# Mutating a nanobody against UPF0235 protein Sfum_4080

The nanobody covers a patch of the bacterial UPF0235 protein Sfum_4080 formed by two helical stretches and the loops beside them. Much of this surface is hydrophobic, with some exposed backbone and a glutamate near the chain's end. All structures and binding effects here come from computation, not measurement.

Target sequence: MGLMKSGSFLRAGEGGTLLDVYLQPRASKNEWAGMHQGCLKIRLTAPPVEGEANKECVKFLAGAFGVSRSDVEIIRGHKSRRKTILIRNSTPEILRAVLLETGVL

Starting nanobody: QVQLVESGGGLVRTGGSLRLSCAASGSNSIILLTKWYRQAPGLQREWIATINYFGHTNYASSVEGRFTGSRENEETVYLYLNNLEPEDTAVYYCEVLILGRRRTYWGQGTQVTVSS

Backbone model:
């Protein structure tokens, strides 16, 4: 079967790891919320104002993976609930391990 | 089978420093992620720092610039507390994610008391 897998939300990128997420703003707390159409779903308390949700997303991911906010970059989907995030100086294998061990996956 | 031991707390004067340690016991314990929290009497537990497998760190604004986390090795993480103030008085806890265990582990807590 093909080397390309649908739902490959976590993969190597230049300088780190690419992660596909789906944001749900105006939630009661910040939390992982399973999968949504091949993306990792994140609930955020931020209002559905683009800049606010993006800032909270970066903060949440930085905290979840223990990186600085400057190591988390939205590379696609700035105006969309679906985003591709680069997490610098990381590998997909370790980030996947973190997600598995916390029960997200 | 895995025990998580926190240490390094104590009594210090304002402006003093401490080094907290979070160590996993048990063969082949590889810490993927460490989160540090603190809880003062009557208050909610507060996240303060995260240290990851790669040695990256992230801090709460209340401690940024004063506290530094580091990964000593696969089984041990340190949190250096510098320029301590009475408001830093709390029980400090580490929560660790260990490879292959599918759960987190918490330490027993270590008391930090900062006197004027």
């Amino acid at each position: 079967m093909g080397l390309m897998k649908s739902g490959s939300f976590l993969r190597a990128g230049e300088g780190g790891t690419l992660l596909d997420v789906y944001l749900q703003p105006r939630a009661s707390k910040n939390e992982w919320a399973g999968m949504h159409q091949g993306c990792l779903k994140i609930r955020l308390t931020a209002p559905p104002v683009e800049g606010e949700a993006n800032k909270e997303c970066v903060k949440f991911l930085a905290g979840a993976f223990g990186v600085s906010r400057s190591d988390v970059e939205i590379i696609r989907g700035h105006k969309s609930r679906r985003k591709t995030i680069l997490i610098r100086n990381s590998t997909p294998e370790i980030l996947r391990a973190v997600l598995l061990e916390t029960g997200v996956l | 089978q895995v025990q998580l031991v926190e240490s390094g707390g104590g009594l210090v004067r304002t402006g003093g420093s401490l080094r907290l340690s979070c160590a996993a016991s048990g063969s082949n314990s590889i810490i993927l992620l460490t989160k540090w929290y603190r809880q003062a009497p009557g208050l909610q537990r507060e996240w303060i720092a995260t240290i990851n497998y790669f040695g990256h760190t992230n801090y709460a604004s209340s401690v940024e610039g004063r506290f530094t986390g580091s990964r000593e090795n696969e089984e041990t993480v340190y949190l250096y507390l510098n320029n301590l103030e009475p408001e830093d008085t709390a029980v400090y806890y580490c929560e660790v994610l260990i490879l292959g265990r599918r759960r987190t582990y918490w330490g027993q807590g270590t008391q930090v008391t900062v006197s004027s």

Numbering is sequential along each chain and follows no antibody scheme. At the start, the binder's CDR2 lies against target Phe65 to Val67, Asn89, Ser90 and Ile94. CDR1 touches target Ala97 and Val98, and CDR3 meets target Val98, Glu101 and Thr102. Each step mutates the working design, meaning the best so far, and is compared with it.

## Step 1: Leu33Tyr

With Leu33Tyr, predicted affinity falls sharply. Binder Leu33, in CDR1, only grazes target Ala64, Phe65, Gly66 and Val98, and the tyrosine variant cannot be placed reliably on the target. Light contact need not mean spare room, and the larger ring may not fit. Leu33 stays.

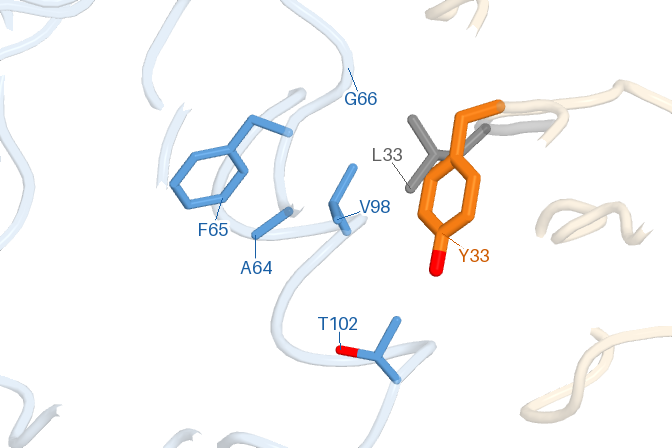
Leu33Tyr near target Ala64, Phe65, Gly66 and Val98, with the old side chain gray, the new one orange and target residues blue. Each close-up shows one of several predicted models, with close polar atoms joined by dashes; the description keeps to bonds found in a majority of the models.

## Step 2: Asn58Ile + Leu97Pro

Asn58Ile + Leu97Pro gives a much better predicted binder. In CDR2, Asn58 touches target Val67 and hydrogen-bonds to its backbone. Isoleucine gives up that bond but rests against both Gly66 and Val67, a plausible match for a nonpolar side chain. In CDR3, proline keeps the leucine's contacts with target Glu101 and Thr102, loses Val98, and may stiffen the loop's base.

Binder His56 also trades its contact with target Asn89 for a hydrogen bond to the Ser68 backbone. This step cannot divide the credit between the mutations, and both enter the working design.

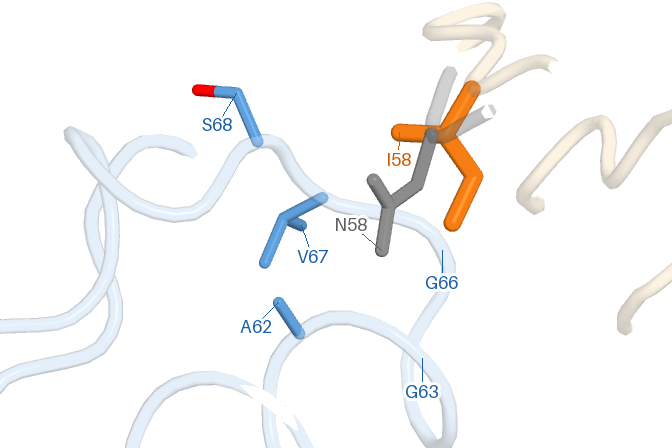
Asn58Ile beside target Gly66, Val67 and Ser68.

## Step 3: Ile31Met

Predicted binding is stronger with Ile31Met. Neither residue at this CDR1 position touches the target consistently, so the contacts do not explain the gain. An indirect effect on loop shape is possible. Met31 is carried forward.

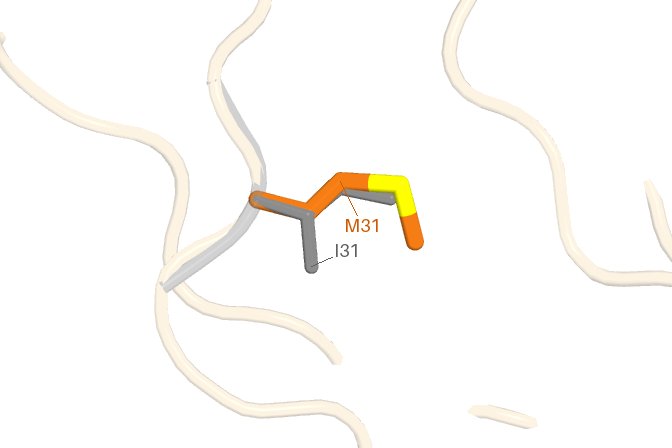
Ile31Met, with no target residue near enough to draw.

## Step 4: Leu33Arg

Leu33Arg makes predicted binding much weaker. In the working design, Leu33 sits against target Phe65. Arginine instead forms a salt bridge with target Glu101, and the nanobody binds in a different pose. The new charge pair apparently cannot make up for the arrangement it replaces. Together with the tyrosine result, this suggests a spot suited to a modest aliphatic side chain, and leucine remains.

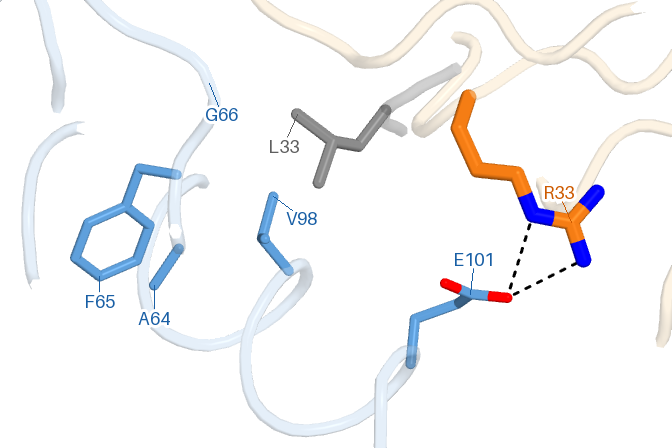
Leu33Arg with target Phe65, Val98 and Glu101.

## Step 5: Ile58Gln + Arg101Asp

For Ile58Gln + Arg101Asp, predicted affinity is far lower, and no dependable pose emerges. Glutamine puts a polar group where Ile58 meets target Gly66 and Val67. Binder Arg101, in CDR3, hydrogen-bonds through its backbone to target Glu101, so aspartate would bring a negative charge near another. Either could be responsible, and neither is kept.

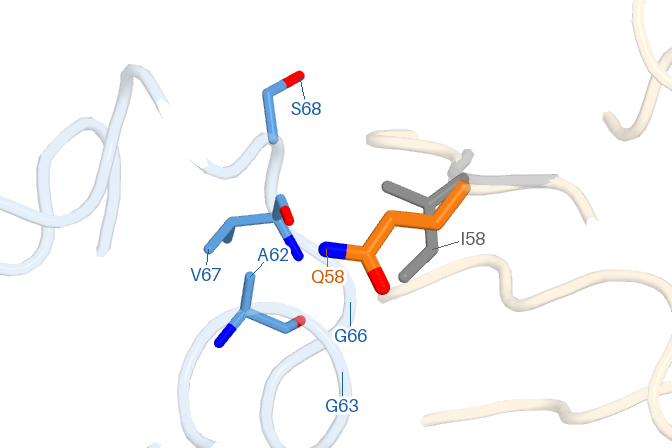
Ile58Gln near target Gly66, Val67 and Ser68, with the variant laid onto the earlier pose.

## Step 6: Arg101Lys

Arg101Lys is predicted to be harmless, leaving affinity about the same. Lysine preserves both the positive charge and the backbone hydrogen bond to target Glu101, so arginine's particular head group seems dispensable. With nothing gained, the working design keeps Arg101.

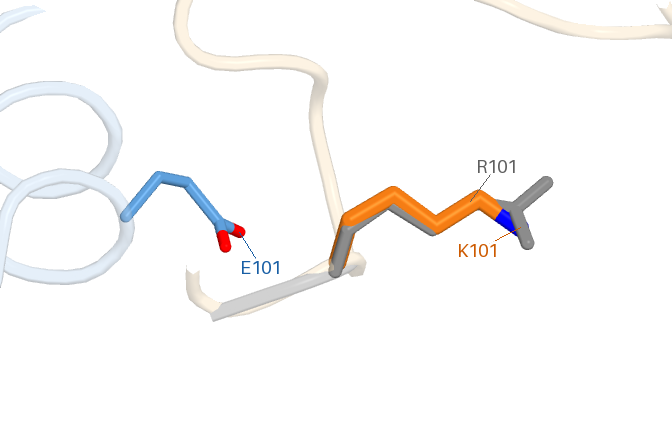
Arg101Lys beside target Glu101.

## Step 7: Phe54Val + Gly100Met

Phe54Val + Gly100Met yields a much poorer predicted binder. Phe54, in CDR2, lies against target Ser90, Thr91 and Ile94, while the backbone of Gly100, in CDR3, bonds to target Glu101. The variant adopts another pose, with Val54 just brushing target Thr102 and Gly103, and Met100 against Phe65, Ser90 and Leu95. Both original interactions are gone, though the blame cannot be divided. The pair is discarded.

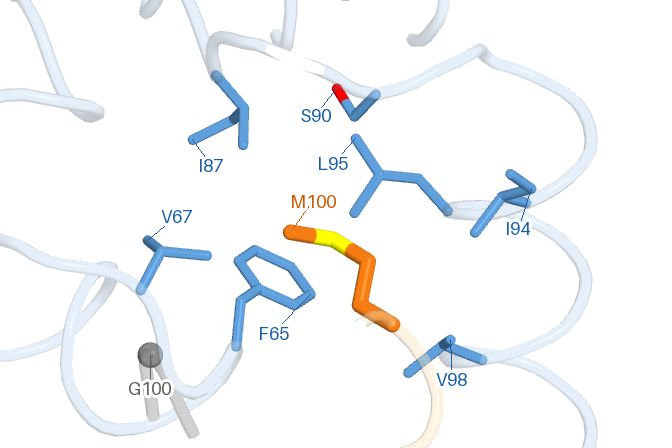
Gly100Met among target Phe65, Ser90 and Leu95, with the old binder laid onto the new pose.

## Step 8: Gly100Val

Predicted affinity drops steeply with Gly100Val alone, and the model finds no convincing placement. Glycine allows backbone angles and close approaches that a branched residue does not, which may be how it presents its backbone to target Glu101. The same limitation could have affected methionine. Gly100 stays.

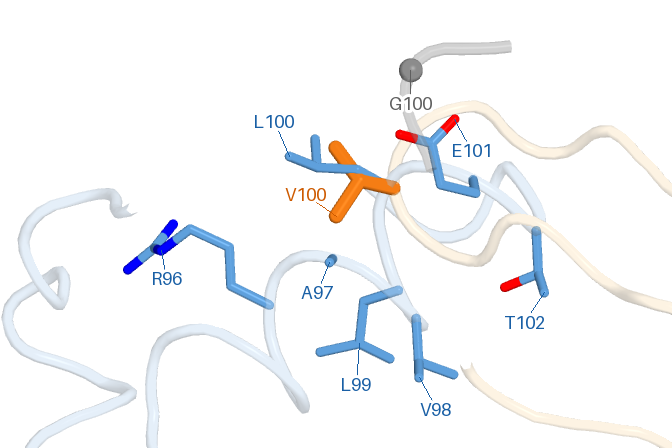
Gly100Val near target Ala97, Val98 and Glu101, with the variant laid onto the earlier pose.

## Step 9: Ile58Asn

Ile58Asn, a return to the starting residue, is predicted to be very harmful. Asparagine only skims target Ala62, Gly63 and Val67, and its original hydrogen bond does not return. This isolates position 58: with Pro97 and Met31 present, isoleucine matters greatly, probably through its nonpolar fit against target Gly66 and Val67. It says nothing about Pro97's own contribution. Ile58 is retained.

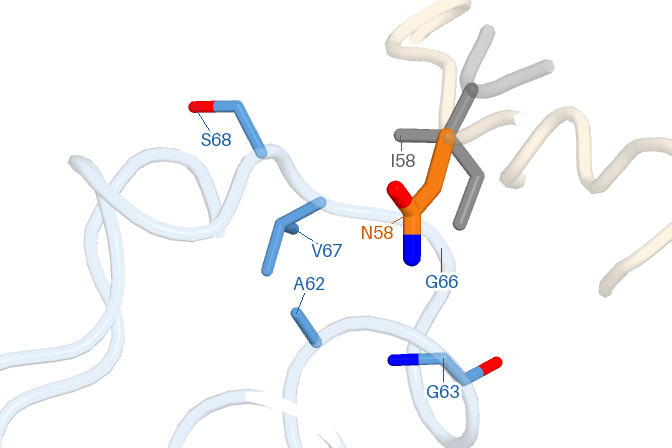
Ile58Asn beside target Ala62, Gly63, Gly66 and Val67.

## Step 10: Asn52Val

Under Asn52Val, predicted binding is far weaker, and the pose becomes uncertain. Binder Asn52, in CDR2, touches target Gly66 and hydrogen-bonds to the backbone of Phe65 and Gly66. Valine is similar in size, but its side chain cannot make those bonds, which likely explains the loss. Asparagine stays.

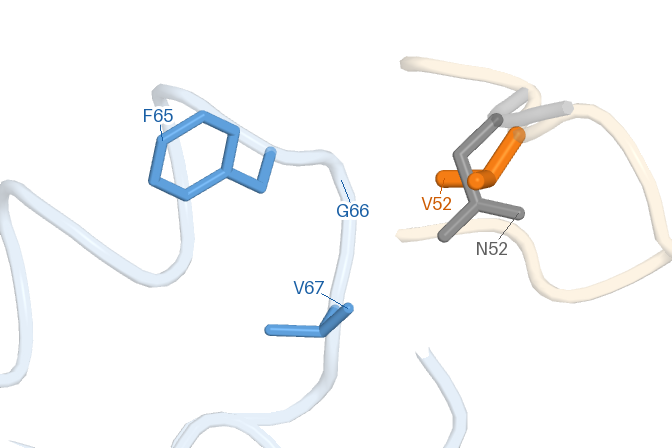
Asn52Val near target Phe65, Gly66 and Val67, with the variant laid onto the earlier pose.

## Step 11: Leu32Asn + Asn52His

Predicted affinity is much lower for Leu32Asn + Asn52His, which has no trustworthy pose. Leu32, in CDR1, lies on the target helix at Ala97, Val98 and Glu101, where asparagine offers less nonpolar surface. Histidine can hydrogen-bond, but its ring may not reproduce Asn52's geometry against the target backbone. The effects are not separated here, and both mutations are dropped.

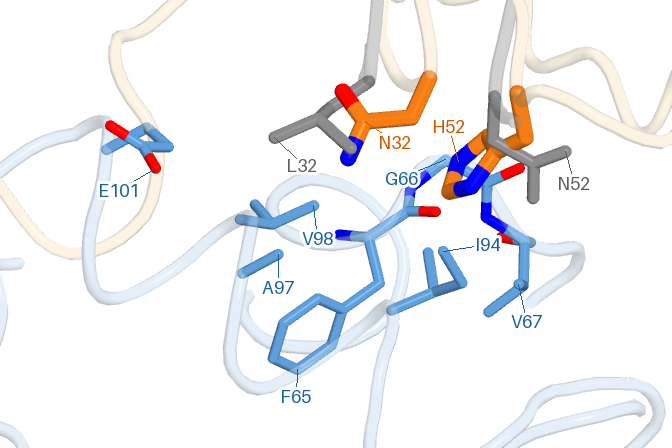
Leu32Asn + Asn52His near target Phe65, Gly66, Ala97 and Val98, with the variant laid onto the earlier pose.

## Step 12: Leu33Tyr + Thr104Asn

The Leu33Tyr + Thr104Asn variant is a far poorer predicted binder, with no well-defined placement. The mutations affect Leu33's contact with target Phe65 and, in CDR3, Thr104's contact with target Thr102. Tyrosine already fared badly alone on the starting design and may suffice as an explanation, leaving Thr104Asn unresolved. Neither is adopted.

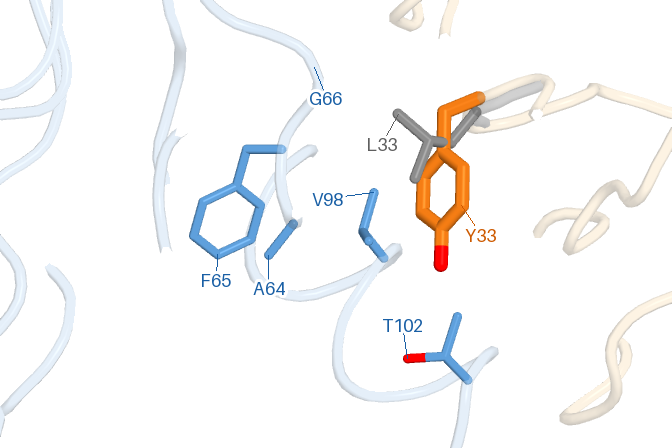
Leu33Tyr near target Phe65, Val98 and Thr102, with the variant laid onto the earlier pose.

## Step 13: Asn52Tyr + His56Leu

Asn52Tyr + His56Leu causes a large fall in predicted affinity, and the complex cannot be modelled with confidence. Tyrosine is much bulkier than the asparagine that bonds to target Phe65 and Gly66. Leucine might preserve His56's contact with target Val67, but its side chain cannot bond to the Ser68 backbone. Either change could loosen CDR2's hold on this loop, and the working design is unchanged.

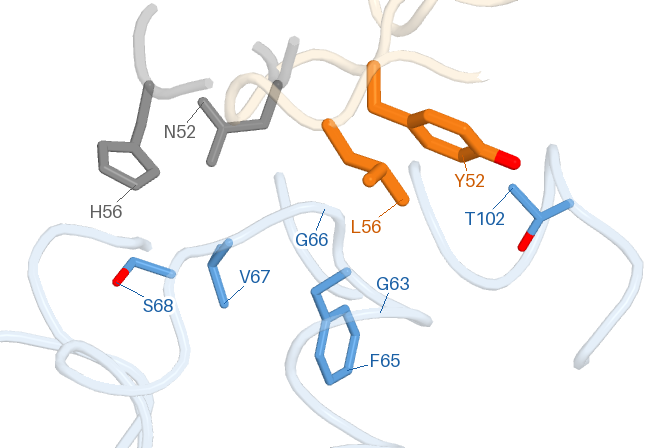
Asn52Tyr + His56Leu beside target Phe65, Gly66, Val67 and Ser68.

## Step 14: Leu32Asn

On its own, Leu32Asn is predicted to be strongly harmful, leaving no reliable pose. Leucine's nonpolar cover of target Ala97 and Val98 therefore appears important. This mutation could account for the step 11 result, so Asn52His cannot be judged from that pair. Leu32 stays.

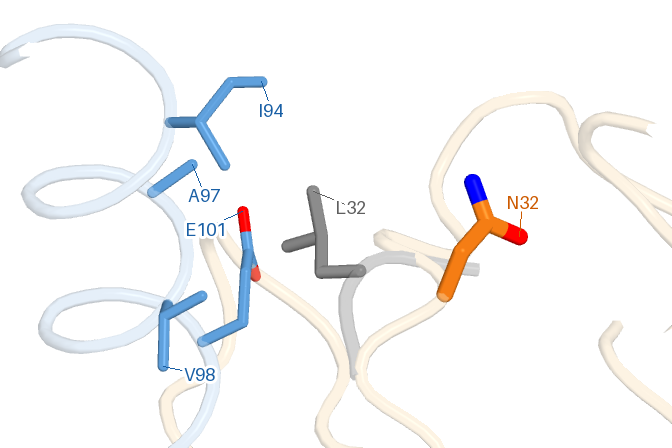
Leu32Asn near target Ala97, Val98 and Glu101, with the variant laid onto the earlier pose.

## Step 15: Thr50Met + Tyr53Trp

Predicted binding weakens greatly with Thr50Met + Tyr53Trp, and the binder's position is uncertain. In CDR2, Thr50 touches target Gly66 and Tyr53 leans on target Ile94. Both replacements are larger, so crowding at either site is plausible. Neither is carried forward.

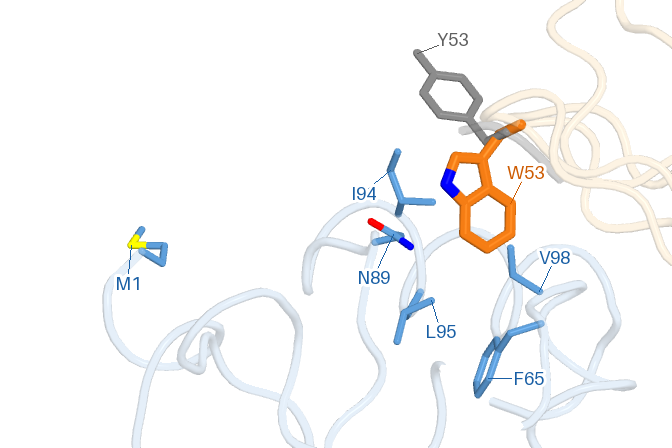
Tyr53Trp near target Phe65, Ile94 and Val98.

## Step 16: Arg102Phe

With Arg102Phe, predicted affinity is lower. This CDR3 position keeps its backbone hydrogen bond to target Glu101 but loses contact with target Leu100. Arginine's flexible chain may reach that leucine better than a rigid ring, and its charge may help near the glutamate. Arg102 remains.

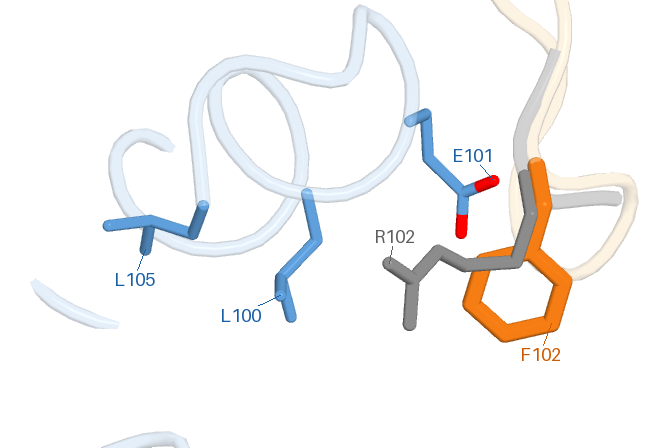
Arg102Phe beside target Leu100, Glu101 and Leu105.

## Step 17: Tyr53Asp + Phe54Met

Tyr53Asp + Phe54Met is predicted to be highly harmful, and no credible pose is found. The two binder rings flank target Ile94, with Phe54 also reaching Ser90 and Thr91. Aspartate brings charge to a hydrophobic contact, while methionine lacks a flat aromatic face. Their separate costs are unknown, and both rings stay.

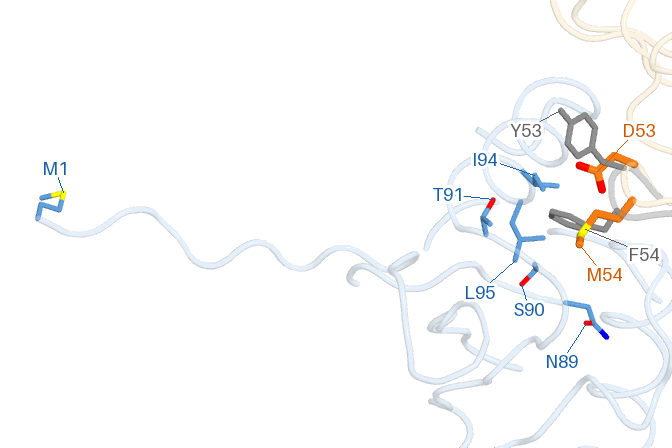
Tyr53Asp + Phe54Met near target Ser90, Thr91 and Ile94.

## Step 18: Ile30Ser + Ile58Thr

Predicted affinity falls a long way with Ile30Ser + Ile58Thr. Position 30, in CDR1, has no consistent target contact before or after. Thr58 only brushes target Val67 and Ser68, and binder Thr50 and Pro97 lose their contacts with target Gly66 and Glu101, respectively. A smaller, more polar residue at 58 fits the step 9 pattern, but step 3 warns against dismissing a noncontacting position. Neither mutation is kept.

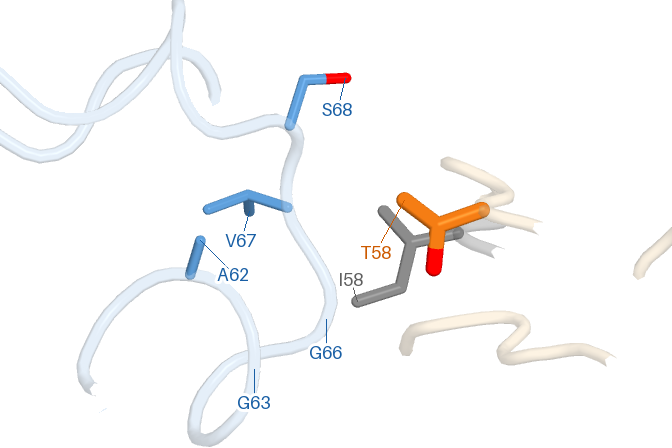
Ile58Thr beside target Gly66, Val67 and Ser68.

## The resulting design

The best design carries Ile31Met + Asn58Ile + Leu97Pro. Its predicted binding is much stronger than the starting nanobody's, and its interface is modelled with confidence.

Final sequence: QVQLVESGGGLVRTGGSLRLSCAASGSNSIMLLTKWYRQAPGLQREWIATINYFGHTIYASSVEGRFTGSRENEETVYLYLNNLEPEDTAVYYCEVPILGRRRTYWGQGTQVTVSS

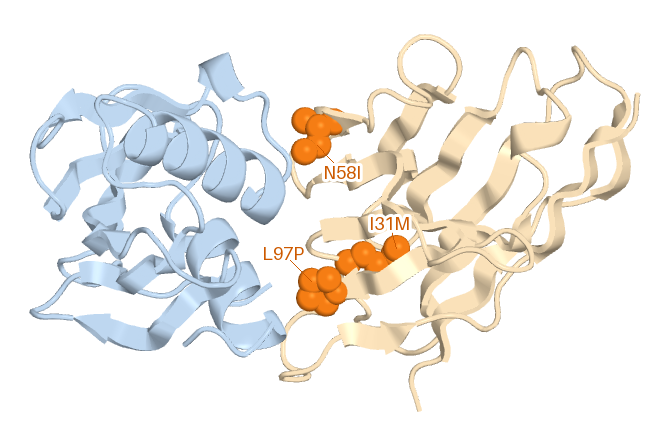
The final complex, with the target pale blue, the binder pale orange and side chains that differ from the start shown as orange spheres.

## What this target wants

Along the target's Phe65 to Ser68 segment, the predictions favor nonpolar contact combined with hydrogen bonds to the backbone. That means binder Ile58 against Gly66 and Val67, Leu33 against Phe65, and the small amide of Asn52 bonding to the main chain. Binder Thr50 and His56 also contribute contacts, though neither is tested alone.

On the target's Ile94 to Thr102 helix, they favor hydrophobic cover from binder Leu32 and, less certainly, the rings of Tyr53 and Phe54. Target Glu101 is held by the CDR3 backbone from binder positions 100 to 103, with glycine preferred at 100, arginine or lysine at 101, and arginine over phenylalanine at 102. Binder Met31 helps for reasons the contacts do not reveal, while Pro97's separate value is unknown.

The predictions argue against polar residues at binder positions 32 and 58, bulk or charge at 33, removing the hydrogen-bonding group at 52, and adding a side chain at 100.